# Fitting a minibinder to a cyanobacterial response regulator receiver

How does a binder cover exposed hydrophobic side chains without stranding the polar groups between them? That is the problem posed by this site on a response regulator receiver from Cyanophyceae, a mostly helical surface where aromatic rings and methionines lie among asparagines and charged residues. Burying nonpolar surface is generally favorable, but a polar group that loses its water needs another partner.

Target sequence: MKNILVVECDHKFRRLLCQFLRDNNFHVIEANNIFMGSYLANEQYPDLIIYSLEIIEEIGYQTFQNMHENSTPFQIPLIFLTKNTEISYSLKKISQMGAGILLKKTVGFNRILEVIQIQLDKSVEDFHLP

Starting minibinder, 89 residues: MSERERERERERRRERRRLKKLYEMFVKQLREAYRKGDPDLQKLGFILSDDEIDELEDTYDELMSDEDIPVQDIFSELGKKQFEIRQRR

In silico complex, binder last:
Amino acid sequence: MKNILVVECDHKFRRLLCQFLRDNNFHVIEANNIFMGSYLANEQYPDLIIYSLEIIEEIGYQTFQNMHENSTPFQIPLIFLTKNTEISYSLKKISQMGAGILLKKTVGFNRILEVIQIQLDKSVEDFHLP
Amino acid sequence: MSERERERERERRRERRRLKKLYEMFVKQLREAYRKGDPDLQKLGFILSDDEIDELEDTYDELMSDEDIPVQDIFSELGKKQFEIRQRR
Repeated sequence: MKNILVVECDHKFRRLLCQFLRDNNFHVIEANNIFMGSYLANEQYPDLIIYSLEIIEEIGYQTFQNMHENSTPFQIPLIFLTKNTEISYSLKKISQMGAGILLKKTVGFNRILEVIQIQLDKSVEDFHLP
Repeated sequence: MSERERERERERRRERRRLKKLYEMFVKQLREAYRKGDPDLQKLGFILSDDEIDELEDTYDELMSDEDIPVQDIFSELGKKQFEIRQRR
């Protein structure tokens, strides 16, 4: 069973997403802030991490990149979720970090699940993708 | 000391300043959430009392007093303290 860490400050969205993932046979670890998220990432060794993009923007992309590279295995797939409708700047910053996939929260849980499965398969079979 | 080492030290200091700003905003949000008293968040352990926030601030002060502790370790130790407080409920 794969372990997913969800770092999301919106309590309602986090509960709904985490319950959906649990119903789809994942073990889900919840964090509502970056400090708890950082601790659990180092302690629990998740197979994939989902971050609310708003948390990343609060701390700054450079700080996040430094934290991630020093705190977690560099091959853990990352998914960033945002409620913003304009994502061009965020896509550029995430691409420059060379890490993760950005999705809008409005794409729905089934689409998020599809991307999770793709990312988990890539981490096993192919390290050539960002 | 080499130039690469000096640049790493400057980056470390910048990261600690950013952590301080982030932490101050975080504690402000925690105290506001406690004053609003959302019972669902309190039951789930996401609202800390003033005494519990004081415990977290003591941990922060200890970690920040040691200039050699990397920022990522401070993030993790603050997370650990929050987790321990939450487990008491």

Every structure and binding effect described here is computed rather than measured.

At the start, binder helices 1 and 4 meet around target Phe35. Helix 4 also covers target Met36, Tyr39 and Met67, while helix 2 and the following loop reach target His11 and Arg14. Each variant makes one substitution in the baseline, the best binder so far.

## 1. Glutamine in place of Phe75

Glutamine at this helix 4 position seems to hurt predicted binding. The phenylalanine rests against target Ile34, Phe35 and Met67, whereas the variant cannot be placed reliably on the target. A polar amide is probably a poor partner for such nonpolar neighbors, and Phe75 stays.

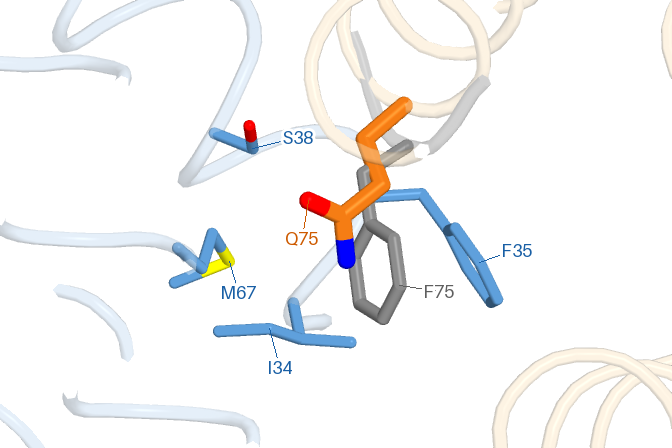
Glutamine (orange) in place of Phe75 (gray), overlaid on the baseline pose, with target Ile34, Phe35 and Met67 (blue). These views use one predicted model apiece and draw its polar contacts as dashes; only those that persist from model to model count as bonds in the text.

## 2. Valine in place of Phe46

Compared with the baseline, the binder carrying Val46 shows about the same predicted affinity. The loop phenylalanine lies against target Arg14 and Asn32, while valine makes no lasting contact. Binder Leu41 also leaves target His11, and binder Gln82 loses its hydrogen bond to target Asn33, though binder Gln72 picks up target Asn66. The ring appears dispensable, but valine offers no advantage and is not kept.

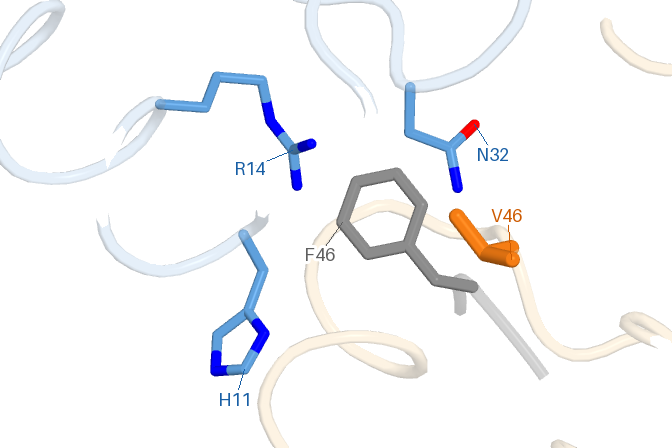
Valine in place of Phe46, with target His11, Arg14 and Asn32.

## 3. Leucine in place of Phe83

Were the binder to take on Leu83, the expected result would be weaker binding. Phe83, on helix 4, covers target Met36 and Tyr39, and with leucine the binder's placement becomes uncertain. A broad ring may suit the sulfur and aromatic surfaces there better than a smaller, branched chain. Phe83 remains.

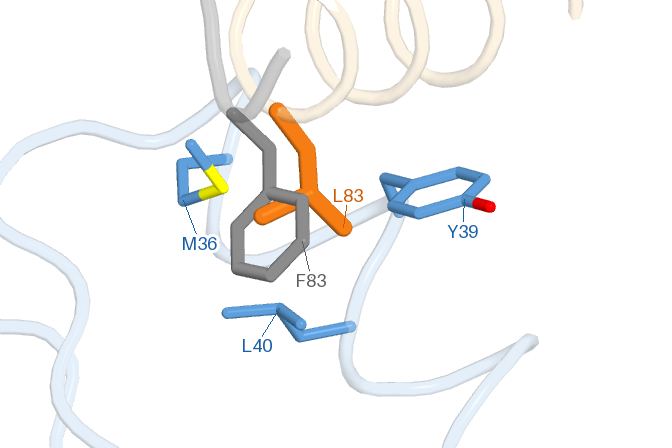
Leucine in place of Phe83, with target Met36, Tyr39 and Leu40.

## 4. Lysine in place of Phe75

In the modelled complex, Lys75 is an affinity-reducing substitution. The ring that met target Ile34, Phe35 and Met67 is gone, and no dependable arrangement emerges. Burying a charge among those side chains would likely be costly, and the baseline stands.

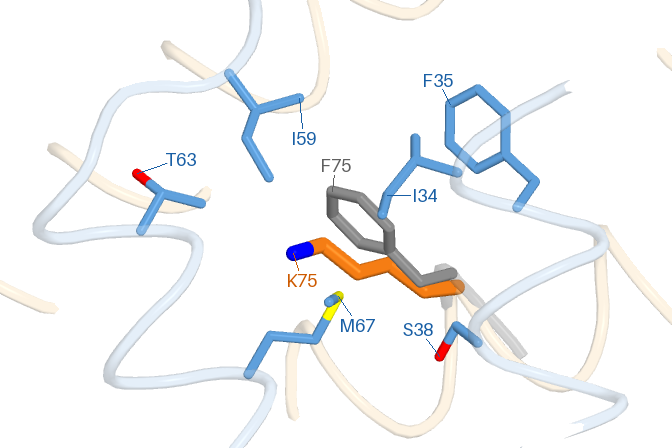
Lysine in place of Phe75, overlaid on the baseline pose, with target Ile34, Phe35, Ile59 and Met67.

## 5. Tryptophan in place of Phe75

The predicted interaction suffers with Trp75. Although tryptophan is aromatic too, the variant finds no convincing fit to replace phenylalanine's against target Ile34, Phe35 and Met67. The double ring may be too large for the space, and it is set aside.

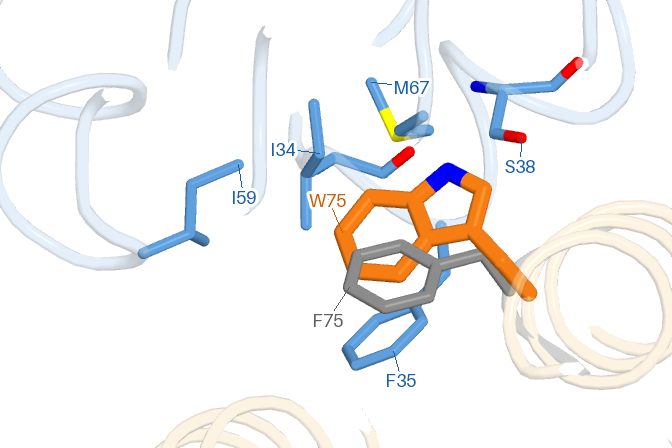
Tryptophan in place of Phe75, overlaid on the baseline pose, with target Ile34, Phe35, Ser38 and Met67.

## 6. Threonine in place of Gln82

Threonine here appears to weaken computed binding. From helix 4, Gln82 hydrogen-bonds to target Asn33 and leans on target Met36; the variant has no trustworthy bound structure. Threonine is polar but probably too short to do the same job, and its branch beside the backbone is less suited to a helix. Gln82 is retained.

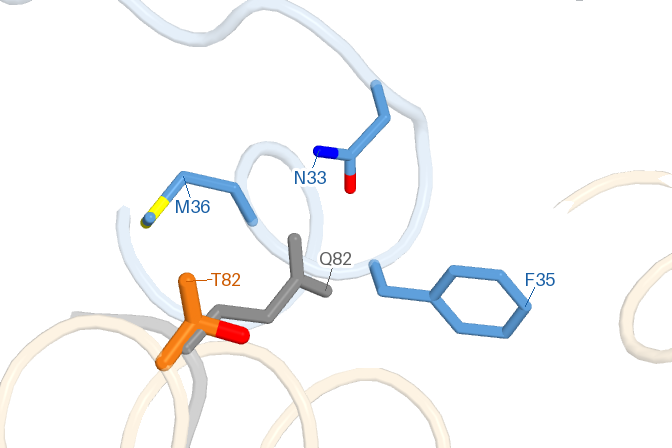
Threonine in place of Gln82, overlaid on the baseline pose, with target Asn33, Phe35 and Met36.

## 7. Asparagine in place of Met25

Relative to the baseline, the binder carrying Asn25 shows a gain in predicted affinity. Both side chains only graze target Glu58 from helix 1, so the local contacts do not explain it. Elsewhere, binder Phe46 now reaches target His11 and binder Phe75 reaches target Thr63, which may reflect a small shift in how the binder sits. Asn25 joins the baseline.

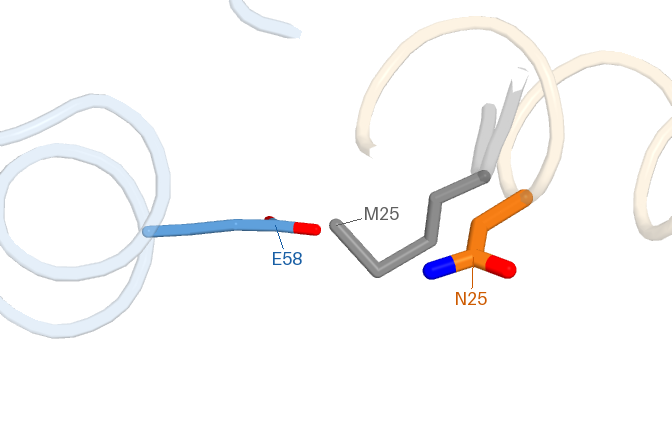
Asparagine in place of Met25, with target Glu58.

## 8. Leucine in place of Lys80

Adopting Leu80 would bring a large loss of predicted binding. Lys80, on helix 4, lies against target Tyr39, and the leucine variant has no well-defined placement. Lysine can lay its methylene groups along a ring while keeping its charge near the ring face or in water, a combination that may matter here. Lys80 stays.

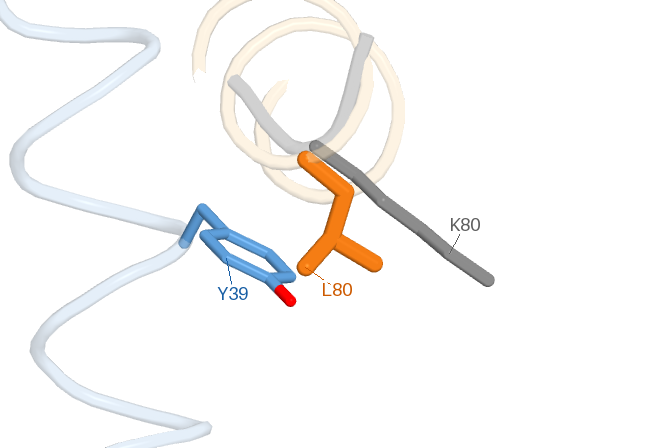
Leucine in place of Lys80, overlaid on the baseline pose, with target Tyr39.

## 9. Tyrosine in place of Gly79

Tyr79 is computed to be a strongly affinity-reducing substitution. Gly79 just brushes target Phe35, Met36 and Tyr39, and with tyrosine no reliable complex is predicted. Sparse contact need not mean spare room: the absence of a side chain probably lets helix 4 approach closely. The glycine is kept.

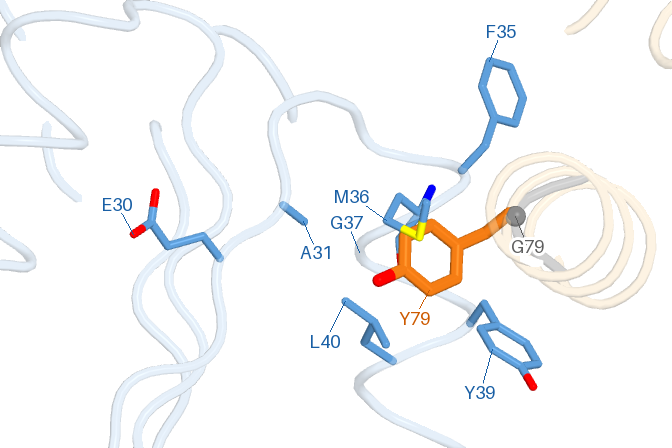
Tyrosine in place of Gly79, overlaid on the baseline pose, with target Phe35, Met36, Tyr39 and their neighbors.

## 10. Phenylalanine in place of Leu78

The modelled interaction suffers with Phe78. Either side chain reaches target Phe35 from helix 4, so the larger one gains no new partner, and binder Phe46 loses touch with target His11. The ring may fit less comfortably, although the contacts offer no clear cause. The baseline keeps Leu78.

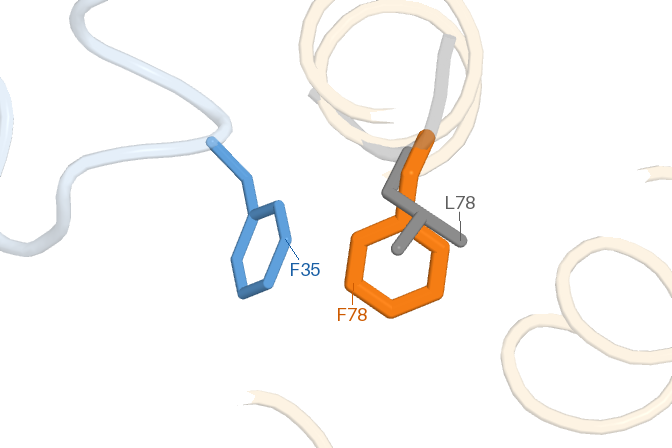
Phenylalanine in place of Leu78, with target Phe35.

## 11. Glutamate in place of Asp40

Glutamate at this helix 2 position seems to help predicted binding. Aspartate has no consistent partner, whereas glutamate, one methylene longer, just reaches target Arg15. Bringing opposite charges closer is a plausible reason, though the contact is faint. Binder Phe46 slips off target His11 here too, suggesting that this contact is not decisive. Glu40 is carried forward with Asn25.

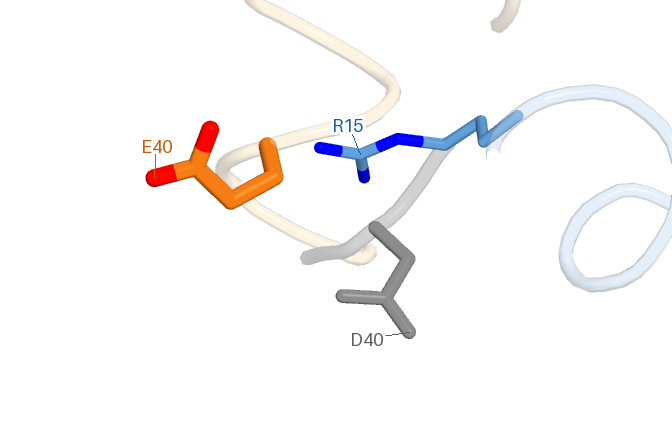
Glutamate in place of Asp40, with target Arg15.

## 12. Valine in place of Arg86

Against the baseline, the binder carrying Val86 shows a large loss of predicted affinity. Near the end of helix 4, Arg86 hydrogen-bonds to target Asn32 and rests on target Met36, while valine holds on to neither. Arginine's reach and polar tip probably both contribute, and it stays.

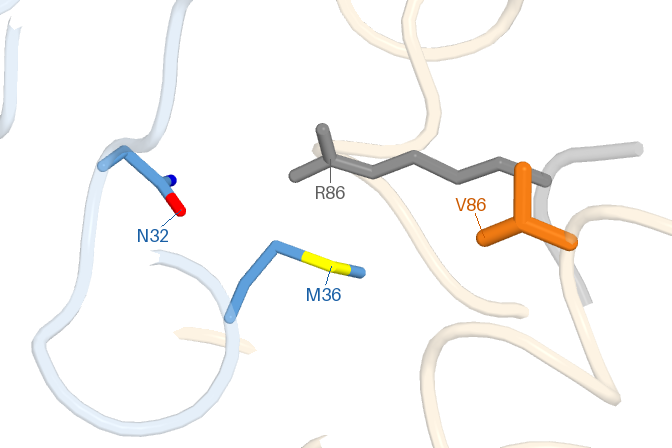
Valine in place of Arg86, with target Asn32 and Met36.

## 13. Leucine in place of Phe26

Were the binder to take on Leu26, binding would be expected to weaken. This helix 1 position still meets target Asn33 and Phe35, and binder Glu40 settles against target Arg15. However, binder Leu19 loses target Phe35, and binder Gln82 loses target Met36. The ring may support the packing around it, and Phe26 is retained.

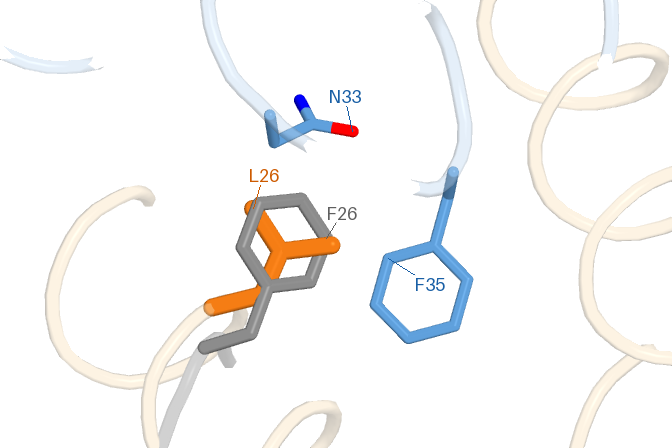
Leucine in place of Phe26, with target Asn33 and Phe35.

## 14. Leucine in place of Phe75

In the modelled complex, Leu75 is a strongly affinity-enhancing substitution. In the current baseline, Phe75 touches target Ile34, Phe35, Ile59, Thr63 and Met67, of which leucine keeps only Phe35 and Met67. Meanwhile, binder Leu22 gains target Ile34, and binder Gln72 gains target Asn66.

Taken with glutamine, lysine and tryptophan, this suggests a nonpolar space of limited size, where a compact side chain lets its neighbors settle in. A longer list of contacts need not mean a better fit. Leu75 enters the baseline alongside Asn25 and Glu40.

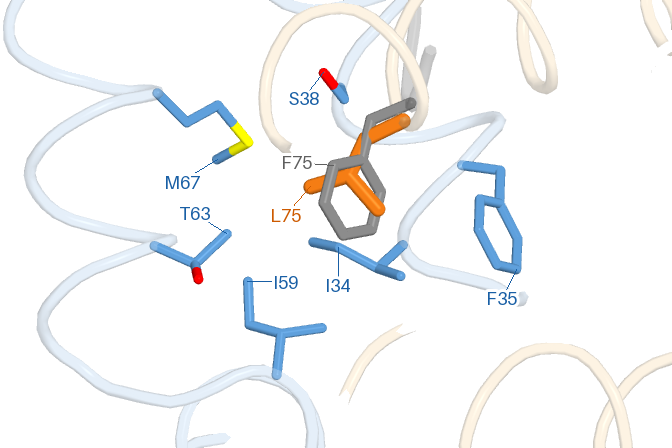
Leucine in place of Phe75, with target Ile34, Phe35, Ile59, Thr63 and Met67.

## 15. Valine in place of Arg86, with Leu75 present

On the new baseline, Val86 again seems to hurt predicted binding, though less severely. Arg86 now only rests on target Met36, and valine forfeits that contact. Binder Phe46 gains target Ala31, while binder Leu22 loses target Ile34. The penalty may be smaller because there is no hydrogen bond to target Asn32 to give up. Arg86 remains.

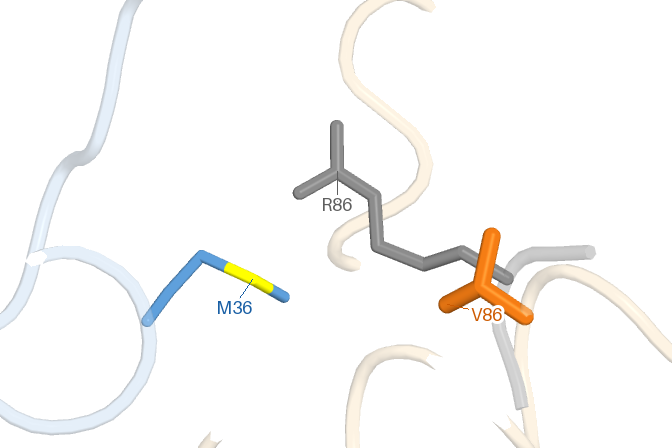
Valine in place of Arg86, with target Met36.

## 16. Leucine in place of Gln72

Compared with the baseline, the binder carrying Leu72 shows a steep drop in computed affinity. Both side chains meet target Asn66 and Met67 from helix 4. Binder Leu75 gains target Ile59 and binder Leu22 loses target Ile34, shifts that hardly explain so large an effect. Perhaps an amide better suits the polar border of the hydrophobic patch. Gln72 stays.

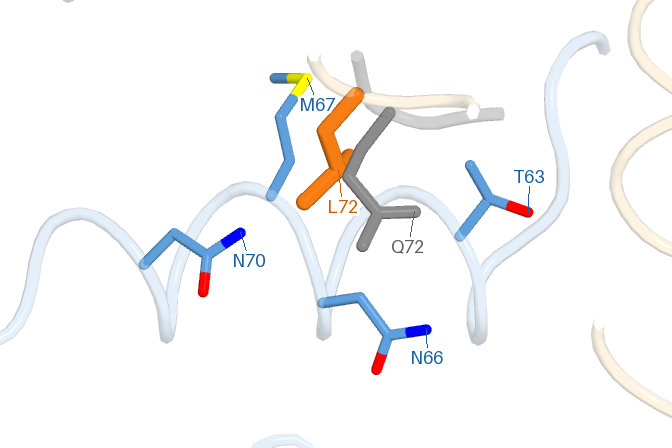
Leucine in place of Gln72, with target Thr63, Asn66, Met67 and Asn70.

## 17. Tyrosine in place of Leu44

Taking on Tyr44 would leave predicted binding about the same. In this baseline, Leu44 on helix 2 only skims target His11 and Glu30, whereas tyrosine lies against target Arg15. Rings often pair well with arginine, but this contact may be too exposed to add much. The substitution is not adopted.

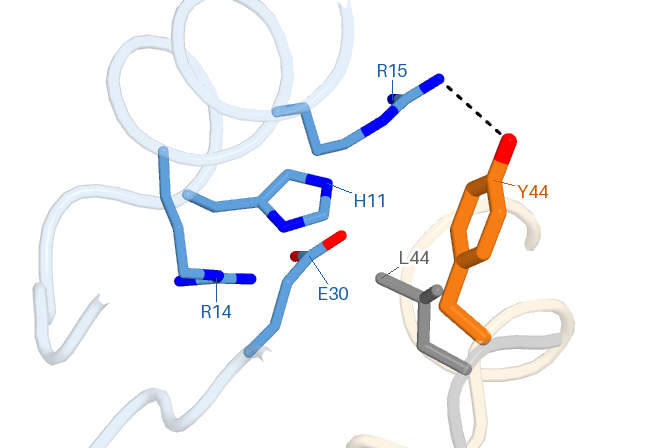
Tyrosine in place of Leu44, with target His11, Arg14, Arg15 and Glu30.

## 18. Phenylalanine in place of Leu44

The computed interaction is essentially unaffected by Phe44. Leucine's glancing contacts with target His11 and Glu30 give way to firmer ones with target His11 and Arg15. Since neither ring helps, this position appears to contribute little, and Leu44 is kept.

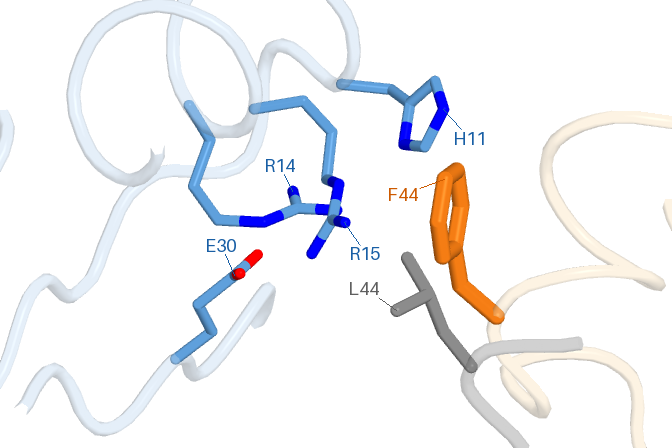
Phenylalanine in place of Leu44, with target His11, Arg14, Arg15 and Glu30.

## 19. Tyrosine in place of Glu15

Tyrosine here seems to hurt predicted binding badly. Glu15, on helix 1, hydrogen-bonds to target Asn66, and the variant cannot be positioned with any assurance. A bulky, neutral ring probably cannot reproduce the way a flexible carboxylate accepts that bond. Glu15 stays.

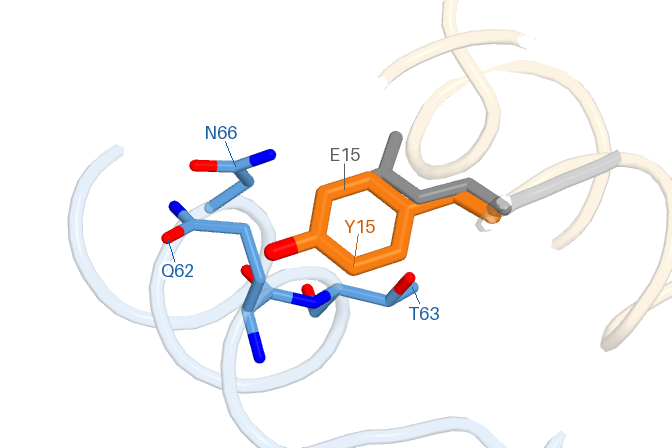
Tyrosine in place of Glu15, overlaid on the baseline pose, with target Gln62, Thr63 and Asn66.

## What this target wants from a binder

The best design is variant 14, which combines Asn25, Glu40 and Leu75. It is predicted to bind far better than the start, and its interface is modelled with confidence.

Final sequence: MSERERERERERRRERRRLKKLYENFVKQLREAYRKGDPELQKLGFILSDDEIDELEDTYDELMSDEDIPVQDILSELGKKQFEIRQRR

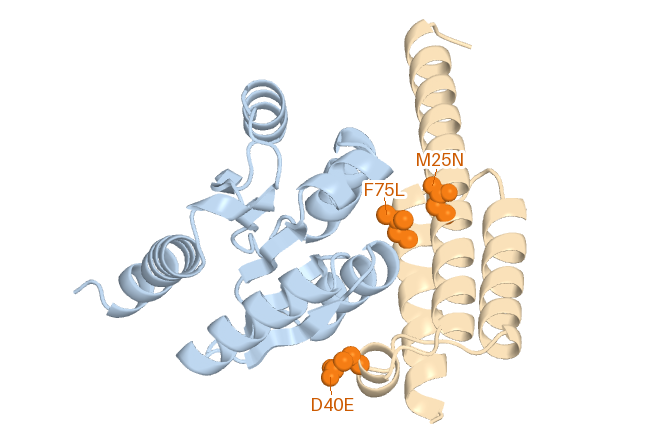
The final complex, with the target in pale blue, the binder in pale orange, and binder Asn25, Glu40 and Leu75 as orange spheres.

The predictions favor a closely fitted, mostly nonpolar collar around target Phe35, formed by binder Leu19, Leu22, Tyr23, Phe26, Leu75 and Leu78. The preferred size depends on the position. Leucine beats phenylalanine at binder positions 75 and 78, while phenylalanine beats leucine at 26 and at 83, which covers target Met36, Tyr39 and Leu40.

Around that core, they favor long polar side chains on the binder: Glu15 and Gln82 for hydrogen bonds to target Asn66 and Asn33, Gln72 beside target Asn66 and Met67, Lys80 against target Tyr39, and Arg86 over target Met36. At the margins, binder Asn25 and Glu40 are preferred for less certain reasons, while binder positions 44 and 46 are indifferent to the substitutions tried.

They disfavor a polar, charged or oversized side chain at binder position 75, bulk in place of Gly79, and trading the long polar residues at the rim for hydrophobic or shorter ones.